# An antibody Fv against a GPW/gp25 family protein

The binder covers a surface where a helix meets a set of strands, mixing hydrophobic and charged side chains. The target is a GPW/gp25 family protein from Kordiimonadales. All structures and outcomes here reflect how a prediction model sees the interface, and none is an experimental measurement.

Target: MVTLEEDIVQSLIILLGTTPGERPMRPDYGCDLHRYLFEELDDSLCRYLRNLIQIAINRYEPRIDLNSVEYRADTAIGLIEFDIVYSVRTTSKVGNIVYPLYLEGGQPA

Starting Fv: VH: QVQLVESGGNVVQPGRSLRLSCTASGFTLSLFAMHWVRQAPDKGLEWVAIILPIGDRTFYADSVKGRFTISRDNSKDTLYLQMNSLRAEDTAVYYCAKNKTYLSPSGDMDVWGQGTTVTVSS VL: DIQMTQSPSTLSASVGDRVTITCRASQSIGSYFAWYQQKPGKAPKLLIYKASTLHSGVPSRFSGSGSGTEFTLTISGLQPDDFATYYCQQSSSTITFGQGTKVEIK

Predicted starting complex, target first:
């Protein structure tokens, strides 16, 4: 059984995990995060990816109002965490996910 | 409603293996990072391992790396810890724990099981 | 690895006292910090996350403060239920617990 909150979280996972062009009926659906998996982890990349996330959510998850997307990088494991805070329009309740993106490129030995 | 129950703890000799299980109820296991944390007798808490919801990436404390494997079966809402090459210093109560925040790769463990006891002695 | 050092290790207090426990990180961890309470024979309970946010169901006599490298748990008006061991925890890079602070009856 899936609650509204869990359904929104699952929708965000699908949205952020889908590369644009993967869905023939919705070719612009998704967020192009995986294009950058082999890039060097730095603050400029983090800010760029944050912007992609904001655009994708605002465009494709209409059940929420996006409040913030903040990020933190963990260079030891090649991880960017996106702390996404939103309000559910129908309930006014605050929701929160922390979406992890693992980079494979540019990692120290 | 939200509950974790560990099982599989036992008394074993050094060098042997055990598999711990943690059964989840009242929440969707696949949406949360899950942890194992242990506590040796009269000692503090030691984080052991994490498994993440996206991509099922895993990370381990240095003390168990290469010997322990965290895994899960989301269809059974069950988390596992496979413990190989057990040593006396692995003797502890083992807890499974759920991250509070959806998808979060680290942090705030808001639901814990009751623990299961592993004793490694000759 | 980020080390978490709690002080004091043991604290004797009376019901009604104001109790302060500190925790120091070996490097800055922002607000990726939590406090836990543990009673003998039981699992830990989350008290405070993000350094200062009270977890649901936790009495308001508990409060947390700090960021960066220094963090404080305060219990105002200590109750009999509060005699326990308290652990701090960082989650900025992997996960590390402090060694614990035992709060005992004076």
């Amino acid at each position: 059984m899936v609650t509204l909150e869990e359904d929104i979280v699952q929708s965000l996972i699908i949205l952020l995990g889908t590369t644009p062009g993967e869905r023939p009926m919705r070719p612009d659906y998704g967020c192009d995060l995986h294009r950058y998996l082999f890039e060097e982890l730095d603050d400029s990349l983090c800010r760029y990816l944050r912007n992609l996330i904001q655009i994708a959510i605002n465009r494709y998850e209409p059940r929420i109002d996006l409040n913030s997307v903040e990020y933190r990088a963990d260079t030891a494991i090649g991880l960017i965490e996106f702390d996404i805070v939103y309000s559910v329009r129908t309930t006014s309740k605050v929701g929160n996910i922390v979406y992890p993106l693992y980079l494979e490129g540019g990692q120290p030995a | 409603q939200v509950q974790l129950v560990e099982s599989g703890g036992n008394v074993v000799q050094p060098g042997r293996s055990l598999r711990l299980s943690c059964t989840a109820s009242g929440f969707t296991l696949s949406l949360f990072a899950m942890h194992w944390v242990r506590q040796a007798p009269d000692k503090g808490l030691e984080w052991v391992a994490i498994i993440l919801p996206i991509g099922d990436r895993t990370f381990y404390a240095d003390s168990v790396k290469g010997r322990f494997t965290i895994s899960r079966d989301n269809s059974k809402d069950t988390l596992y810890l496979q413990m190989n090459s057990l040593r006396a210093e692995d003797t502890a109560v083992y807890y499974c724990a759920k991250n509070k925040t959806y998808l979060s790769p680290s942090g705030d463990m808001d639901v814990w099981g009751q623990g299961t006891t592993v004793t490694v002695s000759s | 690895d980020i080390q978490m050092t709690q002080s004091p290790s043991t604290l004797s207090a009376s019901v009604g006292d104001r109790v302060t426990i500190t925790c120091r990180a070996s490097q800055s961890i922002g607000s990726y910090f939590a406090w836990y309470q543990q009673k003998p024979g039981k699992a830990p309970k989350l008290l405070i996350y993000k350094a200062s946010t009270l977890h649901s169901g936790v009495p308001s006599r508990f409060s947390g403060s700090g960021s960066g490298t220094e963090f404080t748990l305060t219990i105002s008006g200590l109750q009999p239920d509060d005699f326990a061991t308290y652990y701090c925890q960082q989650s900025s890079s992997t996960i590390t617990f402090g060694q614990g602070t035992k709060v005992e009856i004076k």

Numbering is sequential along each chain. Each mutant is built on and compared with the reference, the best design so far.

## CDR-H3 and the target's central strand

With VH S104Y and VL S93G, predicted binding is greatly reduced. VH Ser104 lies against target Val98, whereas VL Ser93 has no lasting contact. The mutant cannot be placed reliably, perhaps because tyrosine is too bulky for the space beside the strand.

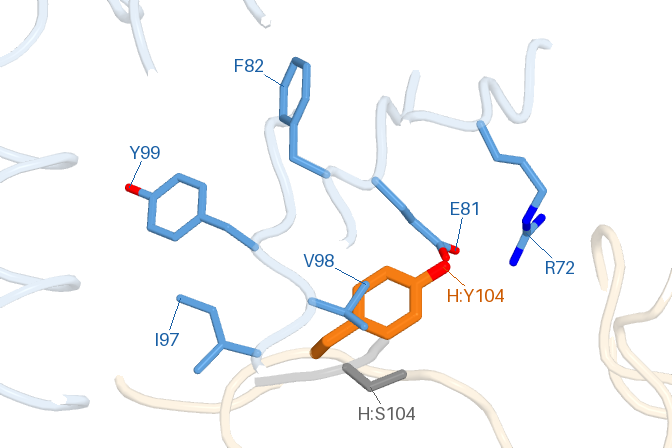
VH S104Y is overlaid on the reference pose near target Ile97, Val98 and Tyr99, with the old side chain gray, the new one orange and the target blue. In every panel, a dashed line is a polar contact in that particular model; the text follows the consensus of the predictions, so the two can differ.

Combining VH Y102L with VL Y32T is predicted to be severely damaging. In the reference, VH Tyr102 rests on target Glu5, Val9 and Ile97 and makes a backbone hydrogen bond with Val98, while VL Tyr32 hydrogen-bonds to target Arg72. No dependable pose emerges, and either lost ring could be responsible.

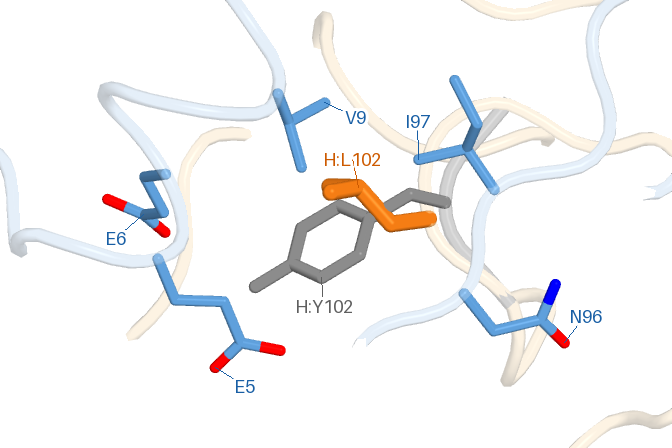
VH Y102L is overlaid on the reference pose near target Glu5, Val9 and Ile97.

For VH T101I with VL S92R, predicted affinity rises. The larger isoleucine keeps threonine's contacts with target Asn96 and Ile97 and also reaches Val98. VL Arg92 forms a salt bridge with target Asp74, which serine only grazed. Either gain could help, and this mutant becomes the reference.

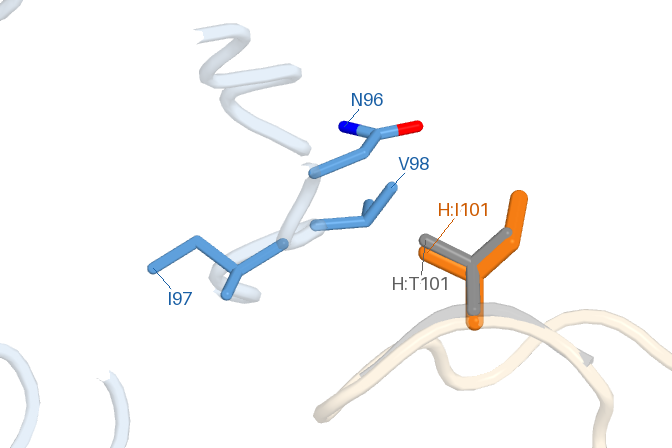
VH T101I is shown with target Asn96, Ile97 and Val98.

## The flanking loops and the base of CDR-H3

The mutant carrying VH R57M and VL S31W is less likely to bind, by the model. Methionine still leans on target Tyr102 but cannot replace arginine's salt bridge with target Glu104, a plausible cause. VL position 31 makes no stable contact with either side chain.

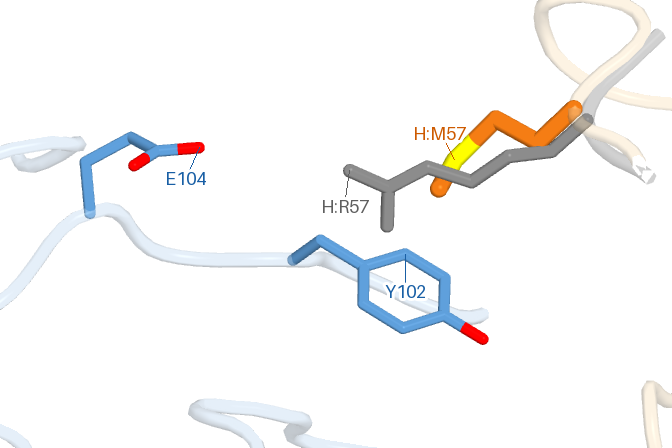
VH R57M is shown with target Tyr102 and Glu104.

Together, VH I101A and VL Y32F are predicted to destabilize the complex strongly. Alanine removes most of the side chain that lay along target Asn96 to Val98, and phenylalanine lacks the hydroxyl for bonding to target Arg72. The pose becomes uncertain, and the two effects cannot be separated.

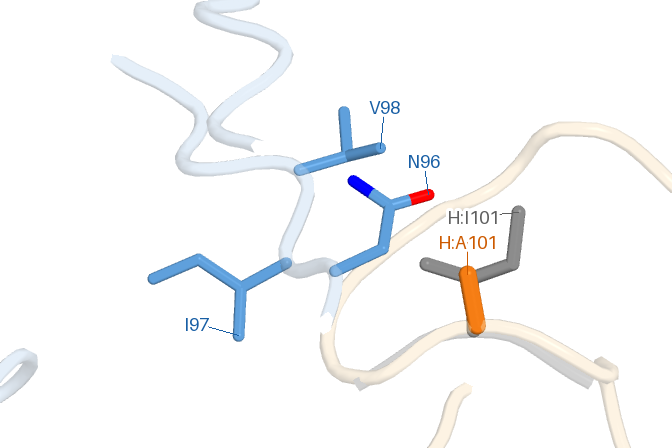
VH I101A is shown with target Asn96, Ile97 and Val98.

When VH R57I accompanies VH I101Q, predicted affinity falls sharply. The first change removes the charge facing target Glu104, and the second puts a flexible, polar side chain against the strand. The model finds no convincing placement.

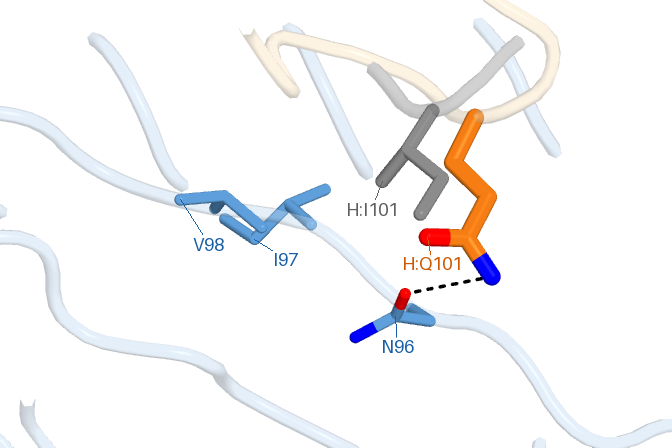
VH I101Q is shown with target Asn96, Ile97 and Val98.

The pair VL Y32S and VL R92S is predicted to be damaging. The short serines only brush target Arg72 and Asp74, giving up tyrosine's hydrogen bond and arginine's salt bridge. Those losses probably explain the decline, although the Fv still docks.

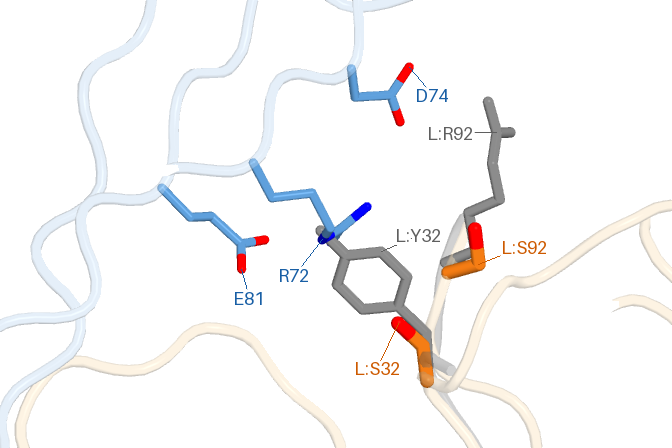
VL Y32S and VL R92S are shown with target Arg72, Asp74 and Glu81.

## The charged strands and the CDR-H3 loop

Predicted binding is improved by VH N99G with VH P105R. Proline sat against target Glu81 and Pro100, whereas arginine lies along Leu79 and Glu81 and forms salt bridges with Asp74 and Glu81. This charge match is the likely benefit, though VH Gly99, which has no lasting contact, might affect loop shape. VH Ile101 loses touch with target Ile97, and VL Lys50 loses a salt bridge with target Asp83. Both changes enter the reference.

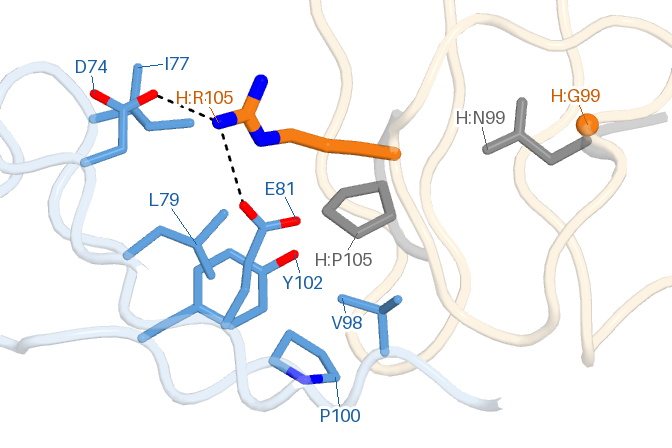
VH P105R and VH N99G are shown with target residues including Asp74, Leu79 and Glu81.

A mutant with VH Y102E and VL Y32S is far less likely to bind, by the model. It has no reliable pose. VL Ser32 allowed docking earlier, so suspicion falls on glutamate, which brings a negative charge to hydrophobic target Val9 and Ile97, near acidic Glu5.

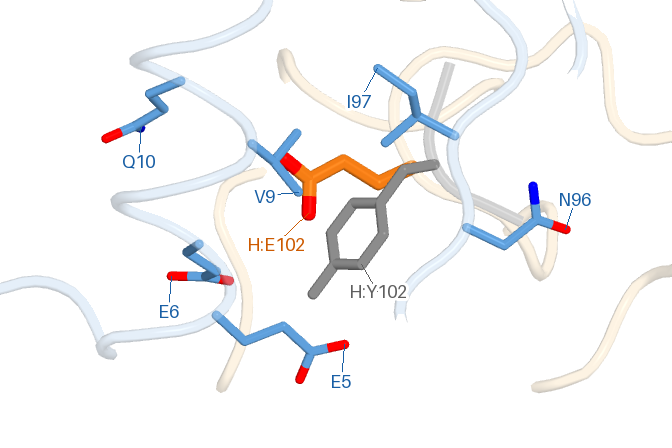
VH Y102E is overlaid on the reference pose near target Glu5, Val9 and Ile97.

Pairing VH G55N with VL Y32D is predicted to be advantageous. Aspartate replaces tyrosine's hydrogen bond and packing at target Arg72 with a salt bridge, suggesting that a matching charge can substitute for the ring. VH Asn55 adds a glancing contact with target Tyr102. The reference takes both changes.

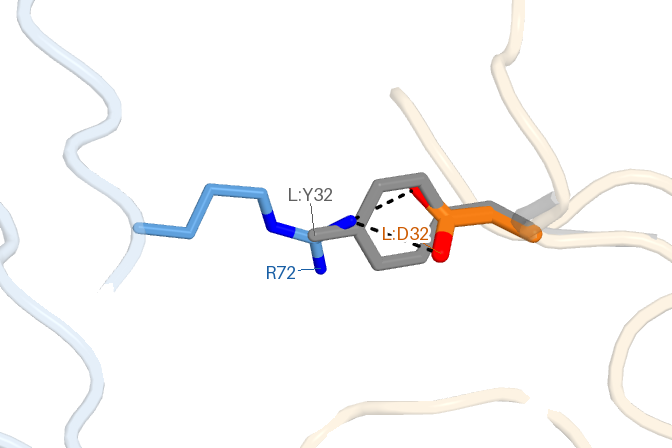
VL Y32D is shown with target Arg72.

With VH Y102N and VH L103Y, predicted affinity falls steeply. In the reference, VH Tyr102 spans helix and strand, and VH Leu103 nestles against target Ile13, Ile97 and Tyr99. Asparagine may cover too little of this hydrophobic surface, and tyrosine may crowd it. The model cannot settle on a pose.

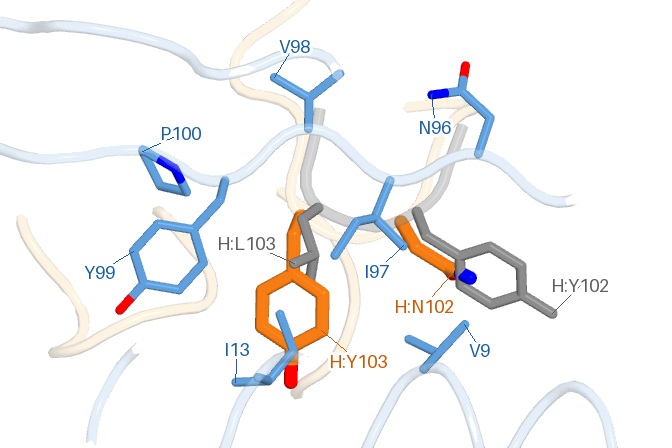
VH Y102N and VH L103Y are shown with target residues including Val9, Ile13, Ile97 and Tyr99.

Restoring the starting residues through VH I101T and VL R92S leaves predicted binding essentially unchanged. Isoleucine by now touches only target Asn96, as threonine does. VL Arg92 no longer pairs with target Asp74 and sits near the like charge of Arg72, so losing it plausibly costs little. The reference stays as it is.

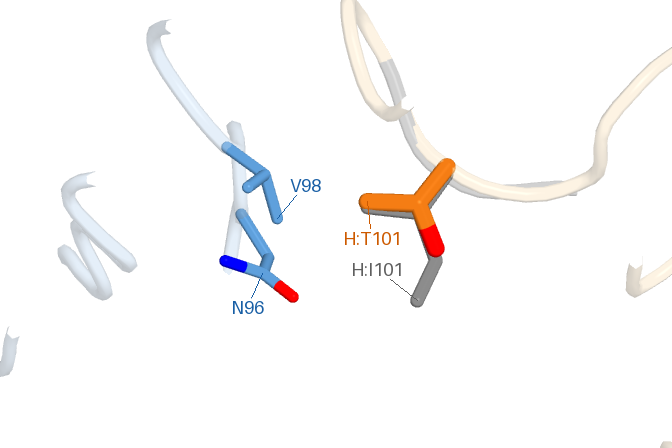
VH I101T is shown with target Asn96 and Val98.

The combination of VH I101S and VL D32R is predicted to be highly damaging. Serine loses hold of target Asn96, and arginine turns the attraction to target Arg72 into a likely repulsion. A new salt bridge from VL Arg32 to target Glu81 and added contact between VH Leu103 and target Pro100 apparently fail to compensate.

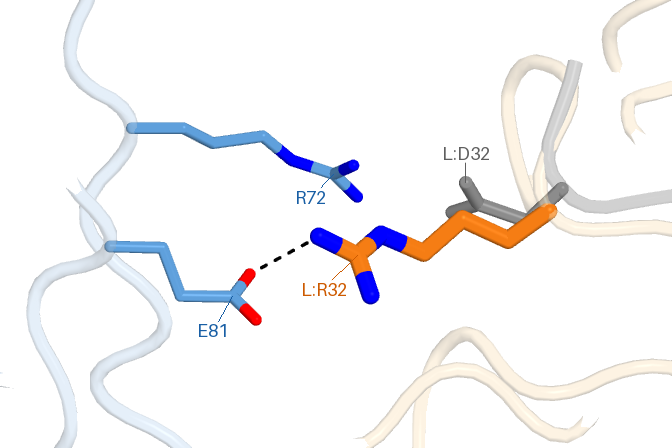
VL D32R is shown with target Arg72 and Glu81.

## CDR-H2 and the target helix

The changes VH L52T and VH P53A are predicted to stabilize the complex. Threonine, like leucine, only skims target Tyr102, and VH position 53 makes no lasting contact before or after. The contacts do not explain the gain. This mutant becomes the reference.

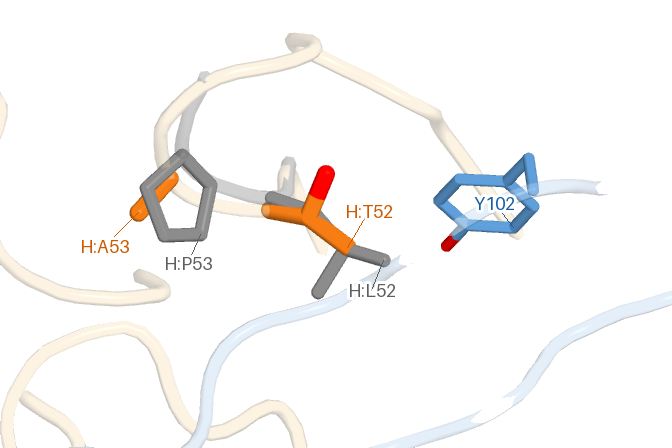
VH L52T and VH P53A are shown with target Tyr102.

For VH F59Y with VH Y102I, predicted binding is much reduced. Isoleucine keeps the backbone bond to target Val98 and touches Val9 and Ile97, but does not reach Glu5 or Glu6. VH Thr28 loses its backbone bond to Glu6, and VH Leu31 leaves Glu6 and Val9, suggesting a looser grip on the helix. VH Tyr59 also makes weaker contact with target Ile77 than phenylalanine did, while VH Leu103 gains target Pro100.

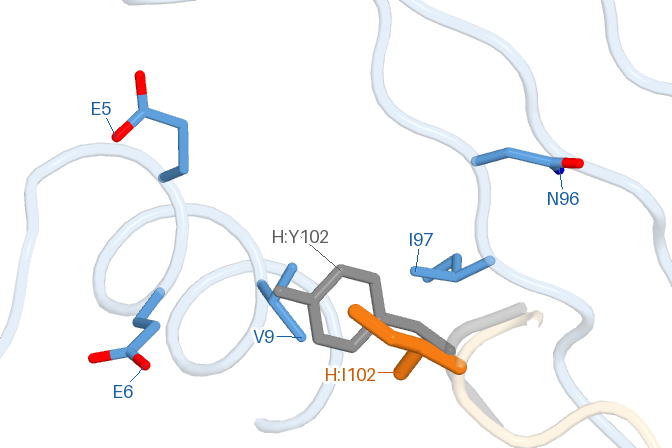
VH Y102I is shown with target residues including Glu5, Glu6, Val9 and Ile97.

## What the target wants

The best design carries VH L52T, P53A, G55N, N99G, T101I and P105R, plus VL Y32D and S92R. It is far more likely to bind than the starting Fv, by the model, and its interface is predicted with confidence.

Final Fv: VH: QVQLVESGGNVVQPGRSLRLSCTASGFTLSLFAMHWVRQAPDKGLEWVAIITAINDRTFYADSVKGRFTISRDNSKDTLYLQMNSLRAEDTAVYYCAKGKIYLSRSGDMDVWGQGTTVTVSS VL: DIQMTQSPSTLSASVGDRVTITCRASQSIGSDFAWYQQKPGKAPKLLIYKASTLHSGVPSRFSGSGSGTEFTLTISGLQPDDFATYYCQQSRSTITFGQGTKVEIK

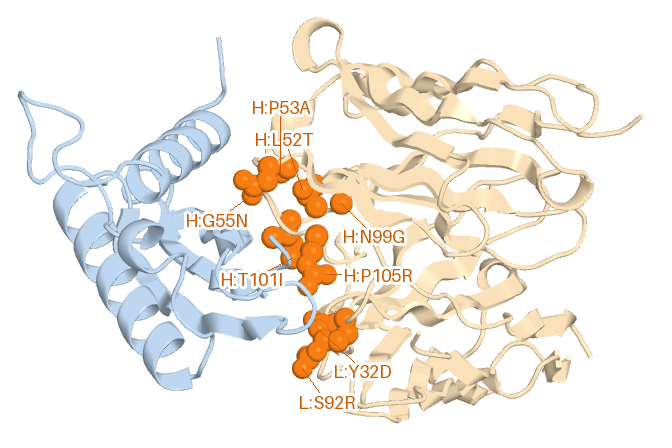
The final complex has the target in pale blue, the binder in pale orange and side chains that differ from the start as orange spheres.

Changes always came in pairs, so preferences at single positions are inferences. The predictions favor a hydrophobic center, with VH Tyr102 bridging target Val9 and Ile97 and bonding to the Val98 backbone, VH Leu103 against target Ile13, and a small residue at VH 104. VH Thr28 and Leu31 hold the helix, while VH Ile54, Arg57 and Phe59 cover target Pro100, Tyr102 and Ile77, respectively. VH 101 suits a beta-branched residue, isoleucine or threonine.

Around that center, the predictions favor complementary charges: arginine at VH 105 for target Asp74 and Glu81, and aspartate at VL 32 for target Arg72. With those present, VL Arg92 appears dispensable. They argue against replacing VH Tyr102 or Arg57, adding bulk at VH 103 or 104, shrinking VH 101 to alanine or serine, and putting a positive charge at VL 32.